Scientist: A phenylalanine sits amid a cluster of hydrophobic side chains on our target, a peptidyl-prolyl cis-trans isomerase from Pseudomonadota. The binder is a nanobody, numbered sequentially rather than by an antibody scheme.

The target is: MKELPVDQGTRVTLHFALKFSDGEVIDSTFEKEPATLEIGDDNLPENFEAYLMGMKAGDRNSYEVPPEKAFGQHNPNNVQTFKRSEFSADMVLEKGVMISFADARQSELPGVVSRVEGDQVEVDFNHPLAGRTLTFEVEIIDVEPVGQSH

The starting binder is: EVQLVESGGGLVQPGGSLRLSCAASGRVFIITDMAWYRQAPGKGRELVAGIGLLLLKEYADSVKGRFTISRDNAKNTLYLQMNSLRPEDTAVYYCAAATSPAGGGTPLKEEEYDYWGQGTLVTVSS

Co-folded model of the target and the binder:
Amino acid sequence: MKELPVDQGTRVTLHFALKFSDGEVIDSTFEKEPATLEIGDDNLPENFEAYLMGMKAGDRNSYEVPPEKAFGQHNPNNVQTFKRSEFSADMVLEKGVMISFADARQSELPGVVSRVEGDQVEVDFNHPLAGRTLTFEVEIIDVEPVGQSH
Amino acid sequence: EVQLVESGGGLVQPGGSLRLSCAASGRVFIITDMAWYRQAPGKGRELVAGIGLLLLKEYADSVKGRFTISRDNAKNTLYLQMNSLRPEDTAVYYCAAATSPAGGGTPLKEEEYDYWGQGTLVTVSS
Repeated sequence: MKELPVDQGTRVTLHFALKFSDGEVIDSTFEKEPATLEIGDDNLPENFEAYLMGMKAGDRNSYEVPPEKAFGQHNPNNVQTFKRSEFSADMVLEKGVMISFADARQSELPGVVSRVEGDQVEVDFNHPLAGRTLTFEVEIIDVEPVGQSH
Repeated sequence: EVQLVESGGGLVQPGGSLRLSCAASGRVFIITDMAWYRQAPGKGRELVAGIGLLLLKEYADSVKGRFTISRDNAKNTLYLQMNSLRPEDTAVYYCAAATSPAGGGTPLKEEEYDYWGQGTLVTVSS
């Protein structure tokens, strides 16, 4: 049981952390309760689940996850430049501020201010983690067969 | 400041379906965890379902198999597909969110969610 590798038909209890490449933590279970998932039940994206395969209770690894396996590639066509005058005068526009642009063509899509230069405001409509290589840190706590709850 | 806005509530017959949505807006952040909570009249607020940044999901036993939580990370939008609705599902449904680095893995405790919507009423009655 405790030597059972992660595979199809297993339930896995694990700690994980998701980090930027510089080590900044995005999400982590290590300070809290571990997570439990069943392999193949859509609780973890397939690309992340694949990193767990073959690991055993007590194993700890760190994986570099390229954008195509994480939150996708950054698409420069999803970056648009606006004039400051297109925003309300009292709106704070600085890098990292998320705005909703209520344009008939772009209605209701959130975007993140990525650059402000003079009267030019660049807004990025990609996912905040798109284009990023991430670190996926994993520690397997327990592996058990699915359907054994006794 | 982050604002969460729920929609999709309403009156529905037992056995019916509803789809709830929750849109996040405001200052940009990485939303790590989102959840649906509900509160029936005279009852405490309880977790319905939670979902993490890596799509790890948790469901209350009372809704497992009937409700499906999902999120669109690109839109910072949370969904709850509610099928096979029962009168005991009648409640105000609240969207909750935790941001990086405050969040953790699933499950989070109720007090670890920093942002809450105003709720949307779901009534299941014949």

Colleague: That residue is the target's Phe16, contacted by Leu54 and Leu56 of the binder's CDR2 loop. All structures and outcomes here are computed, with no experimental measurement behind them.

Scientist: What do the binder edits L54Y and L55T do to binding?

Colleague: Predicted binding becomes far weaker. Binder Leu54 nestles among the target's Phe16, Leu18, Leu44, Phe48 and Phe136, while binder Leu55 only grazes the surface. Tyrosine may be too large and polar for that pocket, but the variant has no reliable pose to inspect.

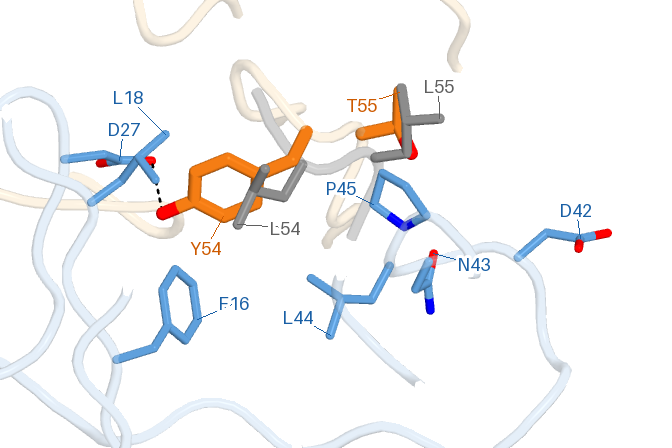
L54Y and L55T near target Phe16, Leu18 and Asn43, with old side chains gray, new ones orange and target residues blue. The close-ups each come from a single predicted structure, whose polar contacts are dashed; the discussion ignores those that don't recur across predictions.

Scientist: Is the K57A, G105Q, T106M variant a stronger binder?

Colleague: No, it is predicted to be much weaker. Binder Lys57 and Gly105 originally hydrogen-bond to the backbone of target Asp42 and Ser28, respectively. Alanine cannot replace a lysine's side-chain bond, but without a dependable pose the cause stays open.

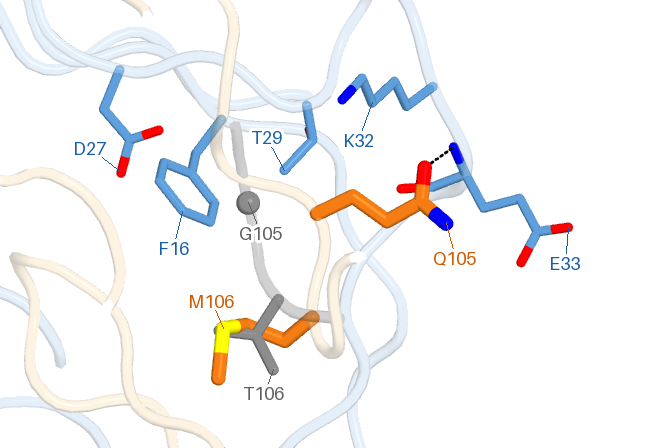
G105Q and T106M near target Asp27, Lys32 and Glu33.

Scientist: Is G26S with L54Y beneficial, detrimental or neutral?

Colleague: Severely detrimental in the prediction, again with no trustworthy placement. Binder Gly26 only brushes target Met98 beforehand. Both steps containing L54Y fare badly, which suggests the pocket rejects tyrosine, though neither isolates it.

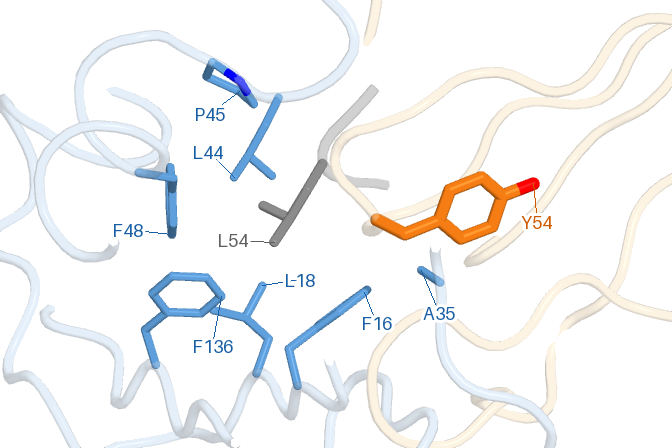
L54Y laid onto the earlier pose, among target Phe16, Leu18, Phe48 and Phe136.

Scientist: Would you expect T32V, L56F and G105S to loosen the hold?

Colleague: No, the predicted hold is about the same, so the start remains the running best. Binder Phe56 keeps the backbone hydrogen bond to target Asn43 and adds target Ala35 and Leu44, while binder Val32 gains target Ile26. Binder Ser105 loses the bond to target Ser28, so gains and losses may cancel.

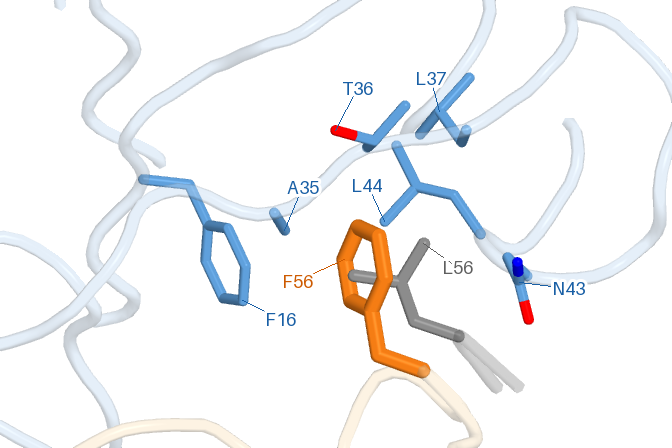
L56F beside target Phe16, Ala35, Asn43 and Leu44.

Scientist: Do D33R, S100Y and Y113F tighten or loosen the modelled complex?

Colleague: They tighten it in the model, and all three enter the running best. In CDR3, Tyr100 trades serine's bond to the target's Ile26 backbone for one to Glu24, and spreads over the target's Phe20, Glu24, Val25 and Ile26. D33R removes a negative charge near target Asp27, though it puts a positive one near target Lys32. Either edit could explain the gain; binder Phe113 makes no lasting contact.

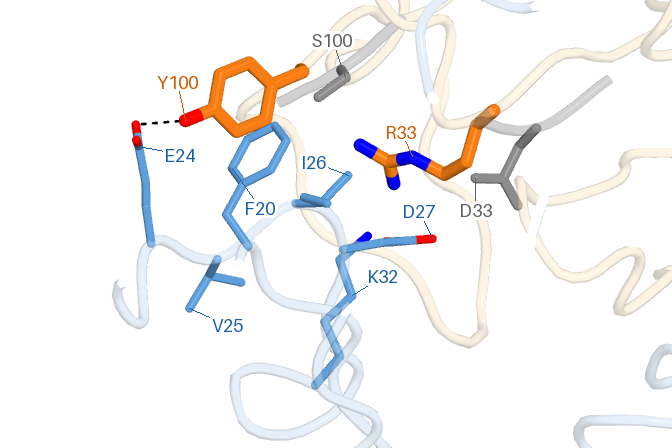
S100Y and D33R with target Phe20, Glu24, Ile26, Asp27 and Lys32.

Scientist: What follows from T32V, L56P and P101D?

Colleague: Predicted binding weakens. Binder Pro56 lacks an amide hydrogen, and it loses both the backbone bond to target Asn43 and the contact with target Phe16. That seems a likelier cause than binder Val32, which rests against target Ile26, or binder Asp101, which stays peripheral.

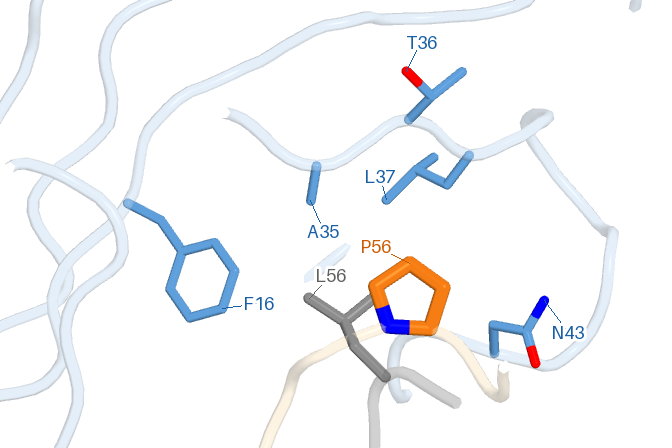
L56P near target Phe16, Ala35, Leu37 and Asn43.

Scientist: Do L56I and Y100L make a stronger binder?

Colleague: No, a weaker one is predicted. Binder Ile56 still meets target Phe16 but drops the Asn43 backbone bond. Binder Leu100 retains only target Phe20 from tyrosine's broad footprint and has no hydroxyl to offer Glu24. Either loss could matter.

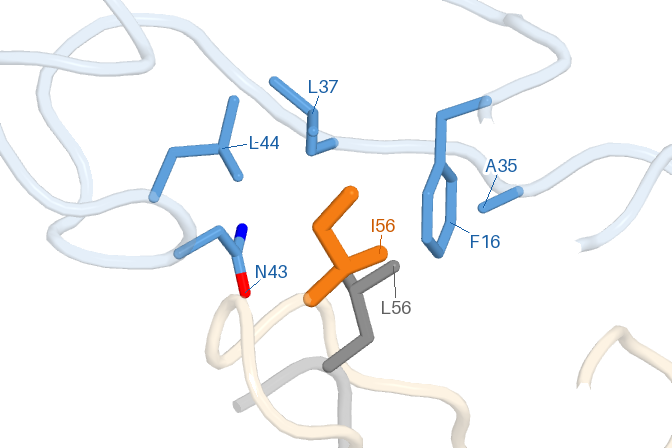
L56I beside target Phe16, Ala35, Leu37 and Asn43.

Scientist: How would you label G26T with F29Y?

Colleague: Detrimental to predicted binding. In the running best, binder Gly26 shares a backbone hydrogen bond with target Met98. Threonine loses it, perhaps because the loop needs glycine's flexibility. Binder Tyr29 finds no stable partner, where phenylalanine skims target Pro128.

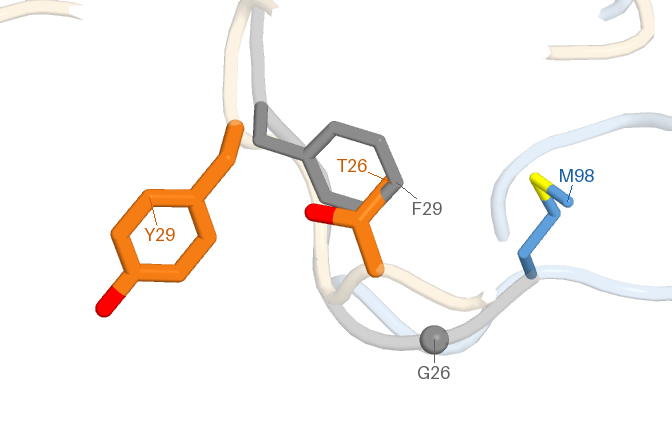
G26T and F29Y with target Met98.

Scientist: Should G26F, P101K, G104H and T106Y loosen the hold?

Colleague: Yes, the predicted hold loosens greatly, and no credible pose emerges. Beforehand, binder Gly26, Gly104 and Thr106 make backbone bonds to target Met98, Ser28 and Glu33, respectively. Bulkier residues might distort those loops, but I cannot single one out.

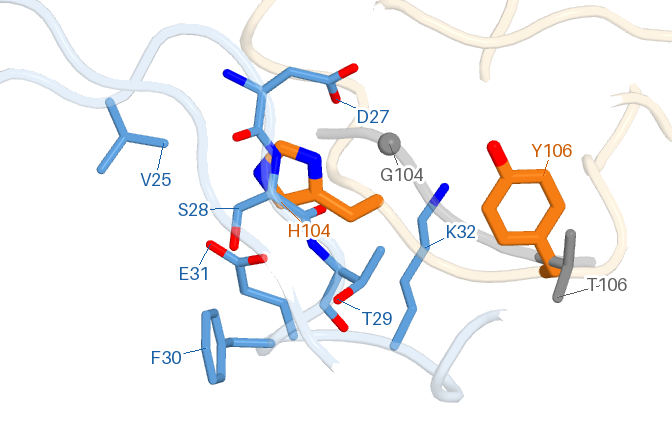
T106Y and G104H laid onto the earlier pose, near target Asp27, Ser28 and Lys32.

Scientist: Which way do V28S, F29M and A102L move the complex?

Colleague: They loosen the modelled complex. Binder Ser28 gives up valine's backbone bond to target Gly96 and its packing against target Val112, and binder Leu102 has no consistent contact. Binder Met29 gains target Met98 and Pro110, apparently too little to compensate.

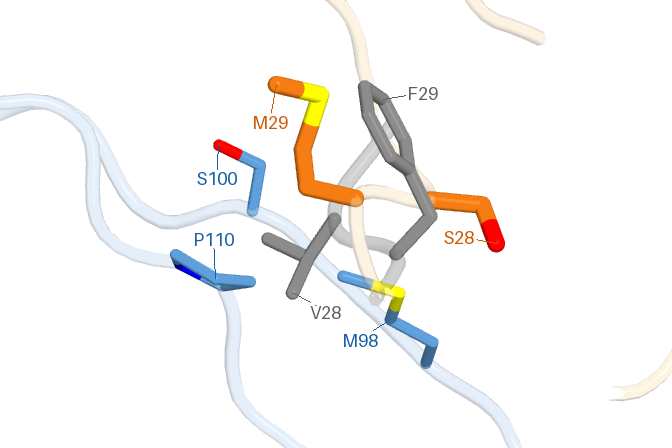
V28S and F29M near target Met98 and Pro110, with the old binder laid onto the new pose.

Scientist: What consequence do T106F and K109E have?

Colleague: Predicted binding becomes stronger, and both join the running best. Binder Phe106 keeps the backbone bond to target Glu33, while binder Lys57 and Gly105 regain their original hydrogen bonds. Binder Glu109 comes just within reach of target Lys32. The charge reversal plausibly suits that neighbour, though its share is uncertain.

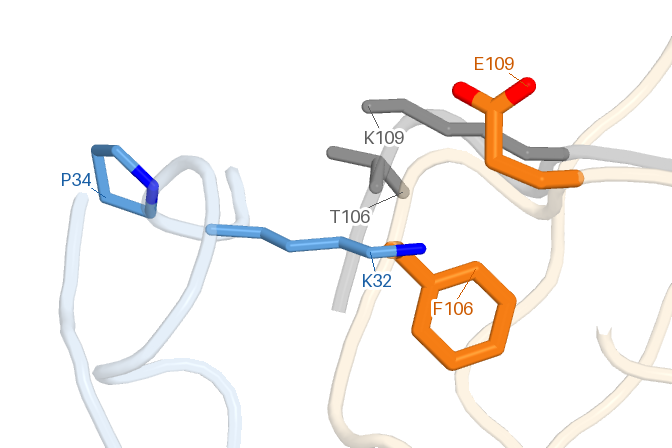
T106F and K109E near target Lys32 and Pro34.

Scientist: Is the variant with R27L, L53I, G104K and P107L stronger?

Colleague: No, it is predicted to be far weaker and cannot be placed reliably. Leucine cannot keep binder Arg27's salt bridge to target Glu94. The edits also replace binder Leu53, which lies against target Phe71, and binder Pro107, which meets target Lys32 and Glu33, so several causes are possible.

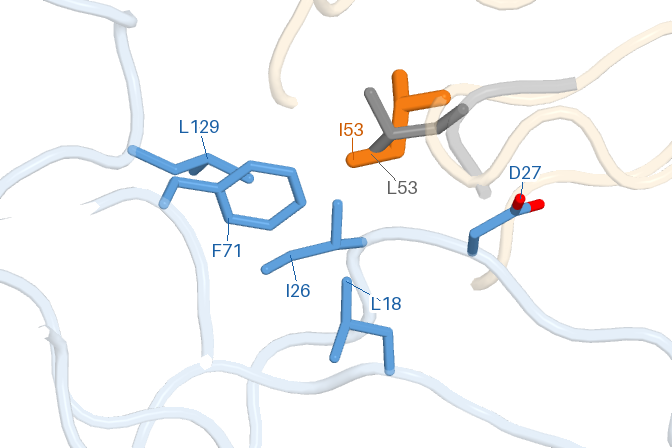
L53I near target Leu18, Phe71 and Leu129.

Scientist: Which label fits I30T with Y100D?

Colleague: Strongly detrimental, as computed, with no convincing pose. Binder Ile30 offers target Leu129 a hydrophobic partner, and threonine is more polar. Y100D removes the ring and would put an acid near target Glu24, probably a poor match.

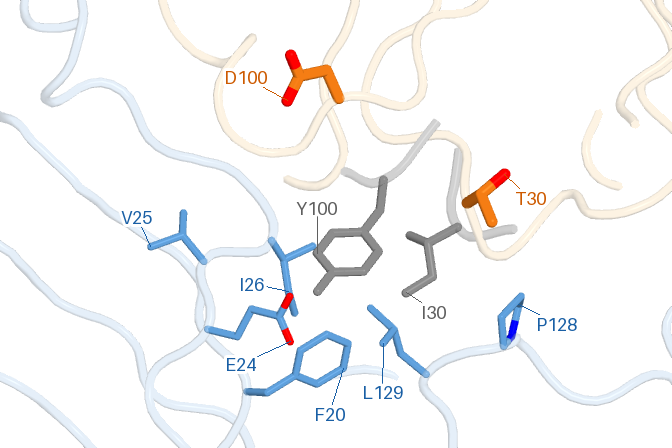
Y100D and I30T laid onto the earlier pose, near target Phe20, Glu24 and Leu129.

Scientist: Would L55G, L56A and G103R loosen the hold?

Colleague: Yes, the expected hold is far looser. Binder Ala56 scarcely reaches target Phe16 and loses the Asn43 bond, binder Gly55 leaves target Pro45, and binder Arg103 finds no regular partner. Even the unedited binder Leu54 loses target Leu18 and Leu44, suggesting that its neighbours help seat it.

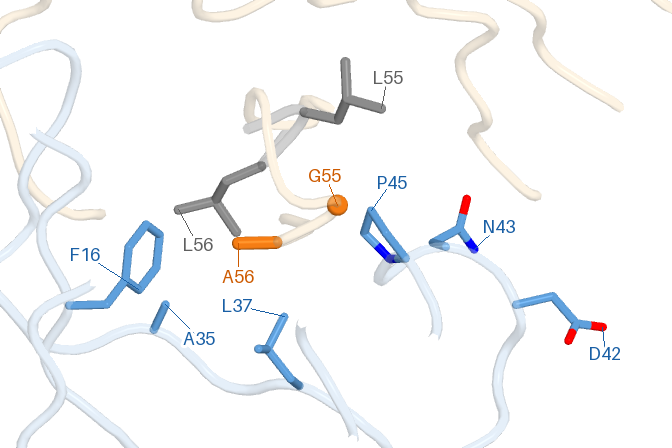
L56A and L55G near target Phe16, Asn43 and Pro45.

Scientist: Do R33F and F106R tighten or loosen the complex?

Colleague: They loosen the modelled complex sharply. By this step binder Arg33 forms a salt bridge with target Asp27, whereas phenylalanine there engages nothing steadily. Binder Arg106 takes over the bridge but loses the backbone bond to target Glu33, and binder Lys57 releases target Asp42. Moving the charge may unsettle both loops.

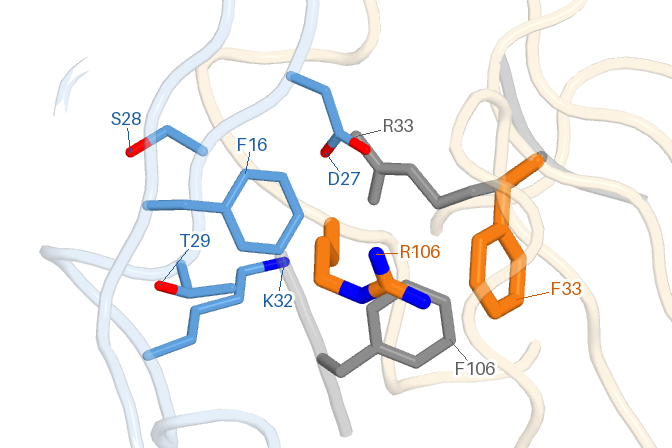
F106R and R33F near target Asp27, Ser28 and Thr29, with the old binder laid onto the new pose.

Scientist: What happens with F106L and P107G?

Colleague: Computed binding becomes weaker. Binder Leu106 shifts from the target's Glu33 to its Glu31 and Lys32, while binder Gly107 loses proline's packing and backbone bond. A more flexible CDR3 is a possible reason.

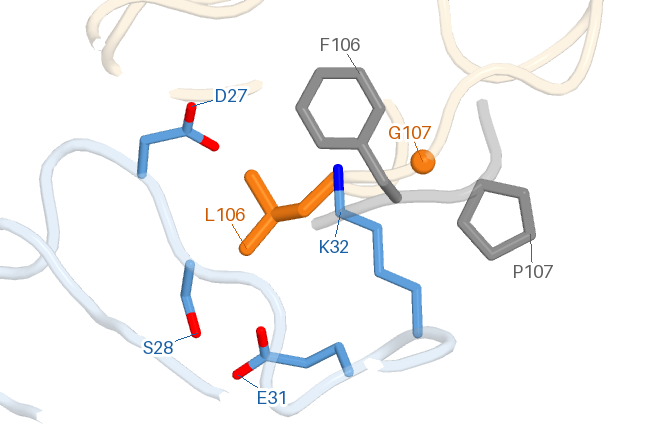
F106L and P107G near target Glu31 and Lys32, with the old binder laid onto the new pose.

Scientist: Do G52R, L55G, L56Y and E58K give a stronger binder?

Colleague: Yes, stronger by prediction, and all four are kept. Binder Arg52 and Lys58, at previously unengaged positions, form salt bridges with target Asp27 and Glu33, respectively, and the arginine also leans on target Phe16. Binder Tyr56 preserves leucine's contacts and adds a hydrogen bond to the backbone of target Thr36. Binder Gly55 again leaves target Pro45, a loss this combination tolerates. The credit belongs to the group.

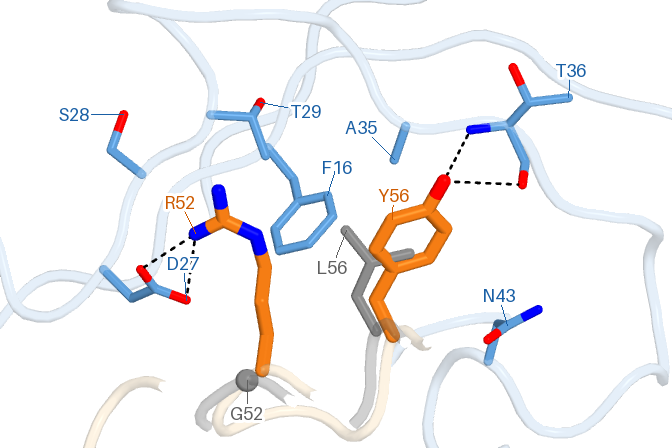
L56Y and G52R with target Phe16, Asp27, Thr36 and Asn43.

Scientist: Which design is best overall?

Colleague: That one, predicted to bind far better than the start. It carries D33R, G52R, L55G, L56Y, E58K, S100Y, T106F, K109E and Y113F.

Its sequence is: EVQLVESGGGLVQPGGSLRLSCAASGRVFIITRMAWYRQAPGKGRELVAGIRLLGYKKYADSVKGRFTISRDNAKNTLYLQMNSLRPEDTAVYYCAAATYPAGGGFPLEEEEFDYWGQGTLVTVSS

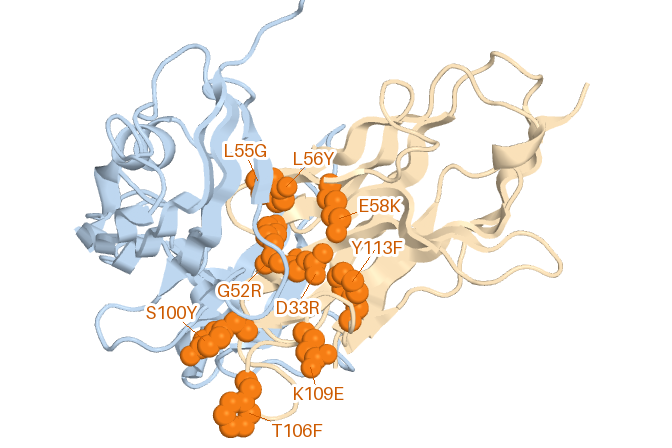
The whole final complex, with the target pale blue, the binder pale orange and side chains that differ from the start as orange spheres.

Scientist: So what does this target want from a binder?

Colleague: The predictions favor a hydrophobic core with matched charges around it, though grouped edits make each preference an inference. Binder Leu54 fills the pocket by target Phe16, with binder Leu53 and Ile30 covering target Phe71 and Leu129. Binder position 56 suits leucine or an aromatic residue that keeps the backbone bond to target Asn43, and position 100 suits tyrosine against target Phe20 and Glu24.

Around that core, they favor binder Arg27, Arg52 and Lys58 facing target Glu94, Asp27 and Glu33, binder Glu109 facing target Lys32, and binder Lys57 bonding to the backbone of target Asp42. Binder Gly26 and Val28 hold CDR1 to the target's backbone. In the binder, the predictions argue against tyrosine at 54, proline, isoleucine or alanine at 56, leucine or aspartate at 100, and replacing Gly26, Gly104 or Pro107.